# Reading a nanobody interface on a viral zinc finger protein

The target is a zinc finger protein from Icerudivirus, possibly just one domain of it.

Target sequence: MSEDLLVEEIDNISILKCKICGKIIGVIEKKEISNYAKVLRNCNHFNWGYIDRKFADNNSLLFGIIIYHILFYAIGKNKYYLLYKVKN

The binder is a 119-residue nanobody, numbered sequentially along its chain rather than by an antibody scheme.

Starting nanobody: QVQLVESGGGLVQAGGTLKLSCAASGSTVNFVGMAWYRQAPGKQRELVASIFYSGNTNYADSVKGRFTISKDNAENTLYLRMNSLKPEDTAVYYCKAIQLGETTYEEYWGQGTQVTVSS

Predicted starting complex, target first:
Amino acid sequence: MSEDLLVEEIDNISILKCKICGKIIGVIEKKEISNYAKVLRNCNHFNWGYIDRKFADNNSLLFGIIIYHILFYAIGKNKYYLLYKVKN
Amino acid sequence: QVQLVESGGGLVQAGGTLKLSCAASGSTVNFVGMAWYRQAPGKQRELVASIFYSGNTNYADSVKGRFTISKDNAENTLYLRMNSLKPEDTAVYYCKAIQLGETTYEEYWGQGTQVTVSS
């Protein structure tokens, strides 16, 4: 877990907030079956990437390796969303 | 700037049905969840049911199968349909909403509506 990411729990949702700039970057619905996320915005310290679901299906080994190294990912309608810390 | 107003409470006999409403006024942009809570005399307020931006719902075990939460997005109104009511469901029922801003979030509560279930 990154030191610069604050996770606040309210009513079975997790609010993801950057400690450095204070922006709320996303919300994760904590449900037993899925971690469905609402992507709100990037900031200078944390960005959301995405991978098309069709592309991921056609490249499943690569996708598995990527997901293994990402702490927060979310399933959208046609995309997987990946939260990563911006490196300089 | 969001206000929540509950209605639909009242006195009902055990086994009866009630439908609670919670009308939201003001901007509902970026509501990420709404919920019903209740508080019986001498007890702590407890979550009854919630509905998230995804449409997913959660229920307290004590009401599962008897209560149904729903939301009318066109009317910005949250509902709780309560069937097979029991005396232990007697409480003040509160509507709650969570709204996200850029750096902060706000919790909004209604004033509550009394539900009384007689034997």
């Amino acid at each position: 877990m990154s030191e610069d990411l604050l996770v606040e729990e309210i009513d079975n949702i997790s609010i993801l907030k950057c400690k450095i700039c204070g922006k709320i970057i996303g919300v994760i619905e904590k449900k037993e079956i899925s971690n469905y996320a609402k992507v709100l915005r990037n900031c200078n310290h944390f960005n959301w990437g995405y991978i098309d679901r069709k592309f991921a299906d056609n490249n499943s080994l690569l996708f598995g390796i990527i997901i293994y190294h990402i702490l927060f990912y979310a399933i959208g309608k046609n995309k997987y969303y990946l939260l990563y810390k911006v490196k300089n | 700037q969001v206000q929540l107003v509950e209605s639909g409470g009242g006195l009902v006999q055990a086994g009866g049905t009630l439908k609670l409403s919670c009308a939201a006024s003001g901007s509902t942009v970026n509501f990420v969840g709404m919920a019903w809570y209740r508080q019986a005399p001498g007890k702590q307020r407890e979550l009854v049911a919630s509905i998230f931006y995804s449409g997913n719902t959660n229920y307290a075990d004590s009401v599962k199968g008897r209560f149904t939460i729903s939301k009318d997005n066109a009317e910005n109104t949250l509902y709780l349909r309560m069937n097979s009511l029991k005396p232990e469901d007697t409480a003040v029922y509160y509507c709650k909403a969570i709204q996200l801003g850029e750096t902060t979030y706000e919790e909004y509560w209604g004033q509550g509506t009394q539900v009384t279930v007689s034997s």

The site on the target is mostly strand, combining nonpolar residues (I10, I13, I15, V27, L40) with charged ones (E29, K38, R41) and loop residues such as D11, K23 and I24. Nothing here is measured: all structures and effects on binding are a model's predictions. Each step makes one or more swaps in the template, the best design so far, and is compared with it.

## CDR2 and CDR3 along the strands

What happens when the nanobody takes F52M, in CDR2?

It ranks about the same, so the template stays. Methionine lies against target I13 and E29 as phenylalanine does, and binder S54 adds a backbone hydrogen bond to E29. In this setting, a flexible nonpolar chain seems able to replace the ring.

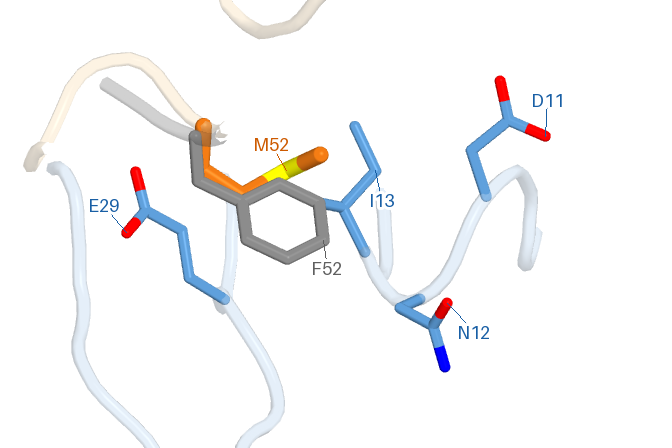
F52M beside target D11, N12, I13 and E29, with the old side chain gray, the new one orange and target residues blue. Here and below, any dashes link polar atoms that lie close in one sampled model; the text goes by what most predictions agree on, which may be fewer bonds.

How does T104V, in CDR3, compare?

It scores far below the template. T104 only grazes target I24, yet with valine the model finds no reliable placement for the nanobody. The side chains are similar in shape, so the lost hydroxyl may support the loop, but the contacts leave the drop unexplained.

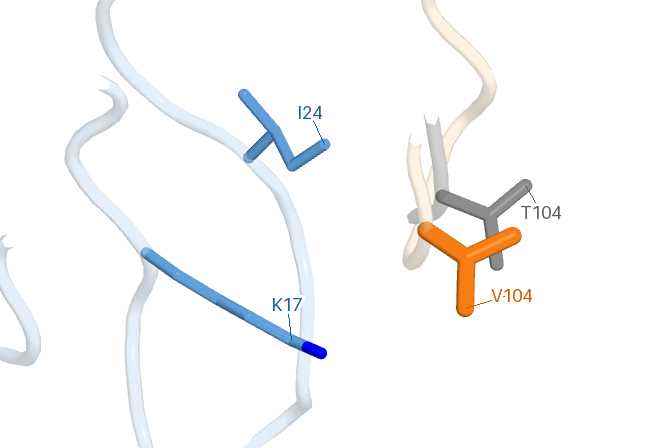
T104V with target K17 and I24.

What does T57S do in CDR2?

Predicted binding is essentially unchanged, and the swap is not kept. T57 has no steady target contact, while S57 makes a backbone hydrogen bond to target K31. An added hydrogen bond need not improve a design.

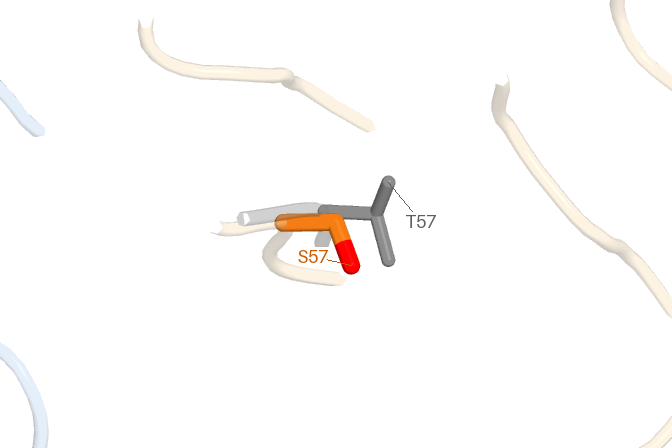
T57S, with no target residue near enough to draw.

## Around the target's D11 loop

How does G33N/T57A, in CDR1 and CDR2, fare?

It ranks better and becomes the template. Neither original residue touches the target steadily. Now N33 hydrogen-bonds to target D11 and rests against I13, while the A57 backbone bonds to K31. Binder V32, L47 and F52 gain contacts with V27, D11 and A37 respectively, although the salt bridge from binder E102 to target K23 goes. An amide suits an aspartate partner, but this step alone cannot divide the credit.

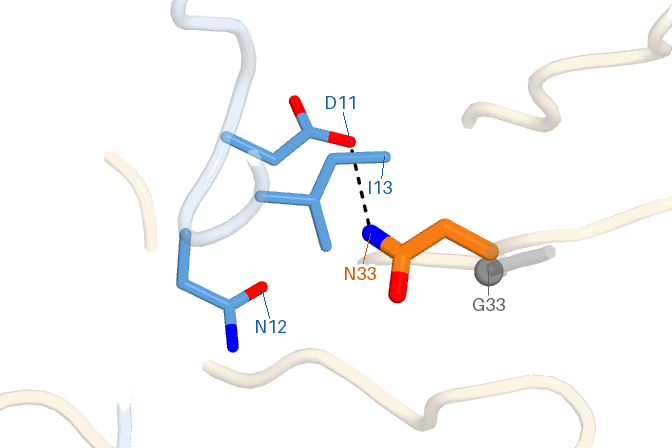
G33N with target D11, N12 and I13.

What follows from reversing a CDR3 charge with E107R?

The swap is expected to hurt. E107 lies against target I10, whereas arginine finds no steady partner, and binder L47 loses touch with D11. The E102 salt bridge to K23 returns, apparently without compensating.

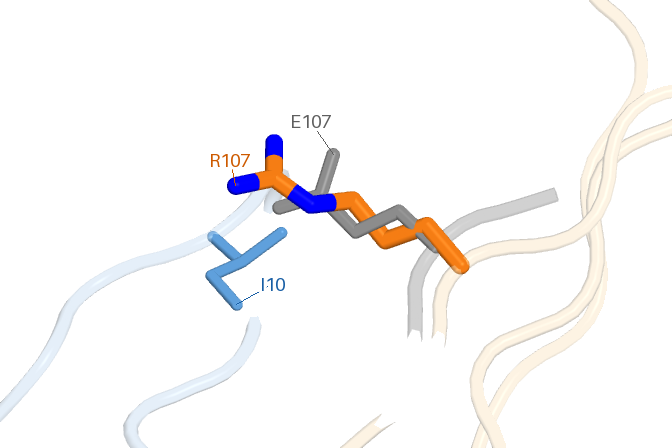
E107R with target I10.

What is the effect of K96L, at the base of CDR3?

Predicted binding is far weaker. K96 sits against target D11 and forms a salt bridge with it; the leucine variant has no dependable modelled pose. Leucine cannot balance the aspartate's charge, which suggests that this pairing anchors the interface.

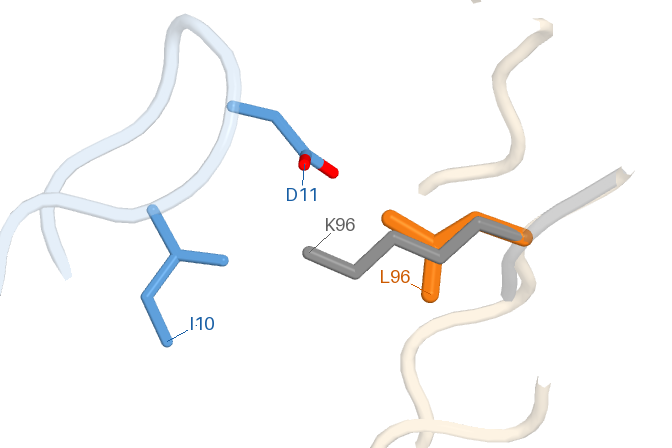
K96L, laid onto the earlier design's pose, with target I10 and D11.

How does A35G, in CDR1, rank?

It ranks worse. A35 only brushes target D11, but with glycine there, binder N33 loses its hydrogen bond to D11, Y37 loses its close contact with it, and V32 leaves V27. The alanine methyl may steady the neighbours that do the binding.

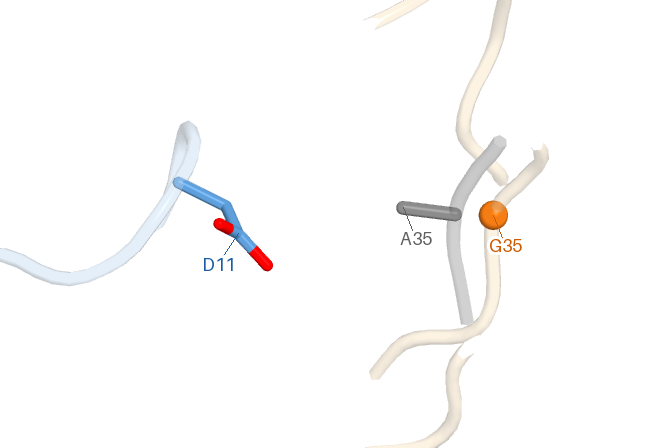
A35G with target D11.

## The margins of the interface

What does G101N do in CDR3?

It is predicted to diminish binding. Glycine and asparagine both merely skim target I24 and R41, and binder E102 regains its K23 salt bridge, so the contacts offer no explanation. The loop may need a backbone shape that glycine adopts more easily.

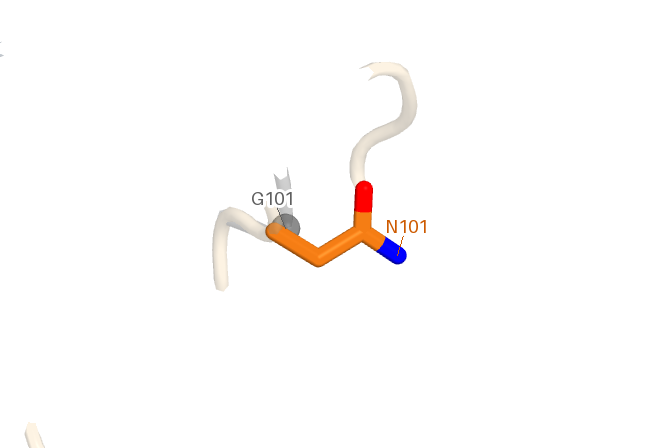
G101N, with no target residue near enough to draw.

And S54N, in CDR2?

It scores above the template and replaces it. S54 has no steady contact in the outgoing template, whereas the longer asparagine lightly touches target E29 and Y36. Binder N56 also settles against E29. These small changes may seat CDR2 more snugly, though they explain the gain only in part.

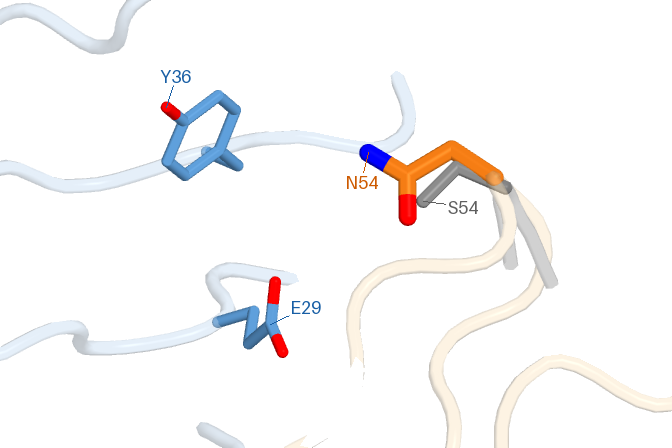
S54N with target E29 and Y36.

## The aromatic side chains and their neighbours

How does F52L fare?

It is expected to hurt. In the current template, F52 spans target I13, V27, E29, Y36 and A37, while leucine holds only I13. Binder V32, N56 and A57 also lose contacts with K38, E29 and K31 respectively. Nonpolar character alone seems insufficient: leucine probably lacks the reach to cover this patch.

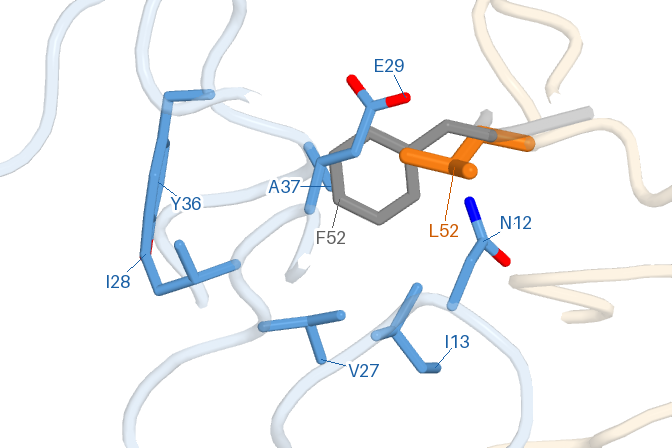
F52L among target residues including I13, V27, E29, Y36 and A37.

What about Y105L, in CDR3?

Predicted binding is weaker. The tyrosine covers target E8, I10, I15 and I24, but leucine reaches only I10 and I15. Binder L100 shifts toward I15 and I24 and leaves V27, and S50 loses its hydrogen bond to target N12. A broad ring appears to cover these isoleucines better.

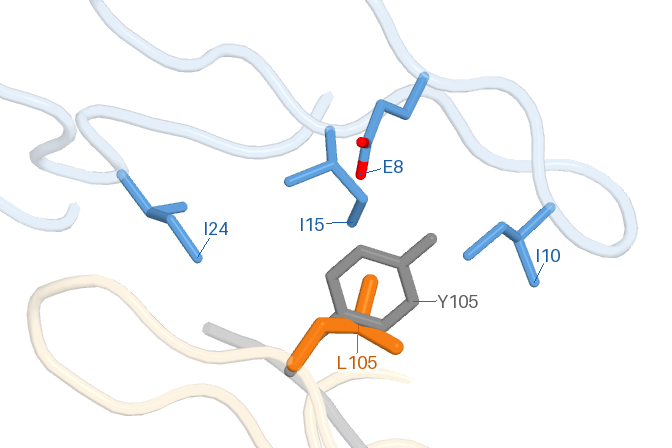
Y105L with target E8, I10, I15 and I24.

What happens with Y53L/Y105N?

The pair scores far below the template. L53 still lies against target K38 but cannot make tyrosine's hydrogen bond to the A37 backbone. The small, polar N105 keeps only I15, and binder F52 loses Y36 and A37. Both swaps plausibly contribute, though their shares cannot be separated.

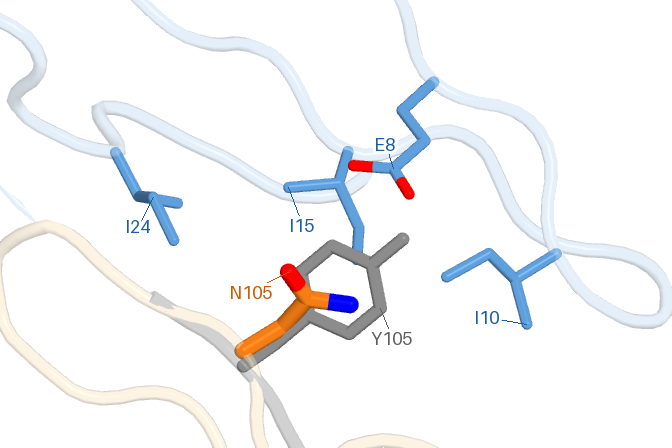
Y105N with target E8, I10, I15 and I24.

What does adding a hydroxyl through F52Y do?

It ranks worse. Tyrosine keeps most of phenylalanine's contacts and hydrogen-bonds to the backbone of target V27, Y36 and K38. However, the A37 contact goes, and binder V32 leaves K38. Burying a hydroxyl costs its bonds to water, and the new bonds may not repay that cost.

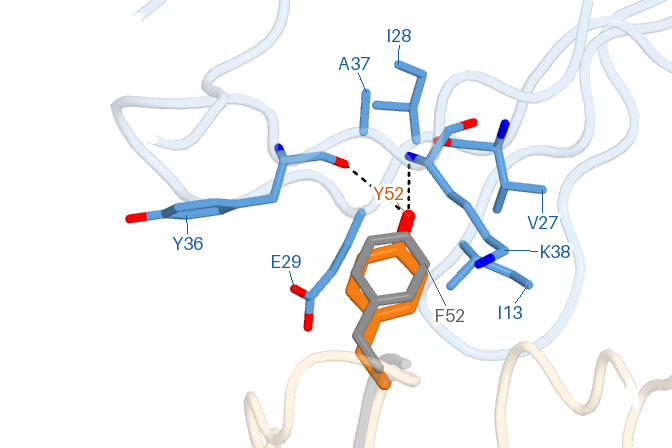
F52Y among target residues including V27, Y36, A37 and K38.

How does F52G/N56H compare?

It is predicted to diminish binding. Glycine leaves only a faint touch on target E29. H56 preserves the hydrogen bond to E29 and leans on K31 and Y36, but binder Y53 and A57 lose their bonds to A37 and K31. The missing ring is a likely cause, although histidine is not tested alone.

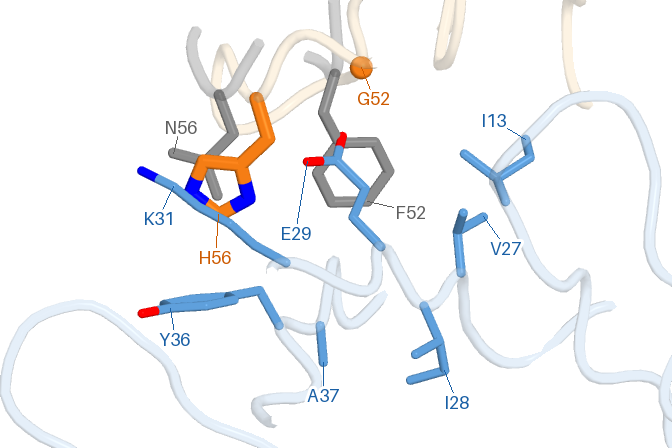
F52G/N56H among target residues including I13, V27, E29, K31 and Y36.

What comes of F52I/L100F?

It ranks far worse. Isoleucine at 52 retains only target I13 and E29. F100 keeps leucine's contacts with V27 and L40 and adds I13, I15 and I24, while the Y53 bond to A37 and the A57 bond to K31 disappear. Wider coverage by CDR3 may fail to offset the CDR2 losses, or may itself disturb the fit.

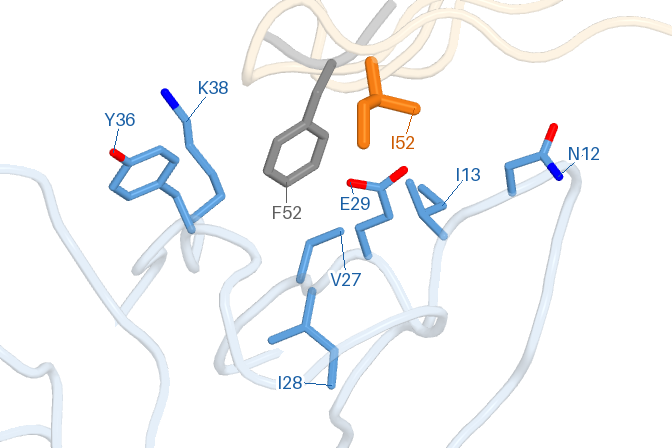
F52I among target residues including I13, V27, E29 and Y36.

What does returning to glycine with N33G show?

Predicted binding is weaker. The hydrogen bond to target D11 and the contact with I13 vanish, as do binder V32's contact with K38 and F52's with A37. Because A57 remains, this step isolates N33 and supports its part in the earlier paired gain.

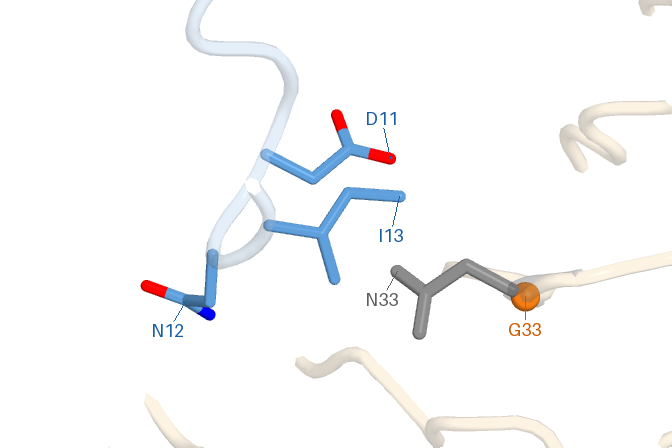
N33G with target D11, N12 and I13.

How does F52W/Y105F fare?

It scores below the template. Tryptophan hydrogen-bonds to target E29 and reaches K38 but gives up Y36 and A37. F105 keeps the isoleucine contacts and loses E8. Binder V32 leaves V27 and K38, and N33 loses its bond to D11. The larger ring may crowd CDR1, though either swap could be responsible.

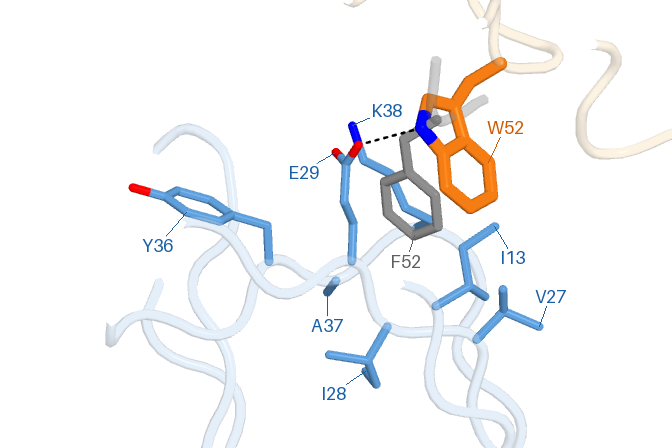
F52W among target residues including I13, V27, E29 and K38.

## What this target wants from a binder

The best design carries G33N/S54N/T57A. It ranks far better than the starting nanobody, and its predicted interface is moderately confident.

Final nanobody: QVQLVESGGGLVQAGGTLKLSCAASGSTVNFVNMAWYRQAPGKQRELVASIFYNGNANYADSVKGRFTISKDNAENTLYLRMNSLKPEDTAVYYCKAIQLGETTYEEYWGQGTQVTVSS

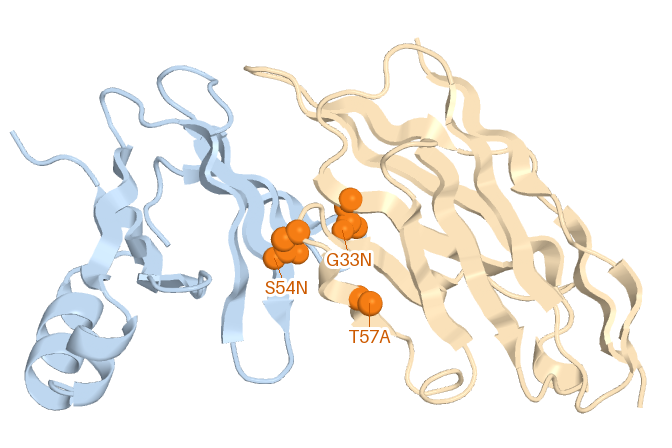
The final complex, with the target pale blue, the nanobody pale orange and side chains that differ from the start as orange spheres.

The predictions favor surrounding target D11 with complementary partners: a positive charge at binder 96 and hydrogen-bond donors at N33 and Y37, with alanine nearby at 35.

On the strands, they favor aromatic rings of the right size. Phenylalanine at binder 52 bridges target I13 and V27 to Y36 and A37. Methionine matches it in the starting design, but no replacement tried in the later template does. Tyrosine at 105 covers I10, I15 and I24 and reaches E8. Y53 against K38 and L100 against V27 and L40 complete this surface, though neither is changed alone. Near target E29, the preferred design has asparagines at 54 and 56.

The predictions argue against removing the charge at 96, shrinking the rings at 52 or 105, or placing arginine at 107. They also favor keeping G101 and T104, despite their faint contacts. Extra bonds are a poor guide by themselves: the salt bridge from binder E102 to target K23 recurs in lower-ranked variants and is absent from the best design.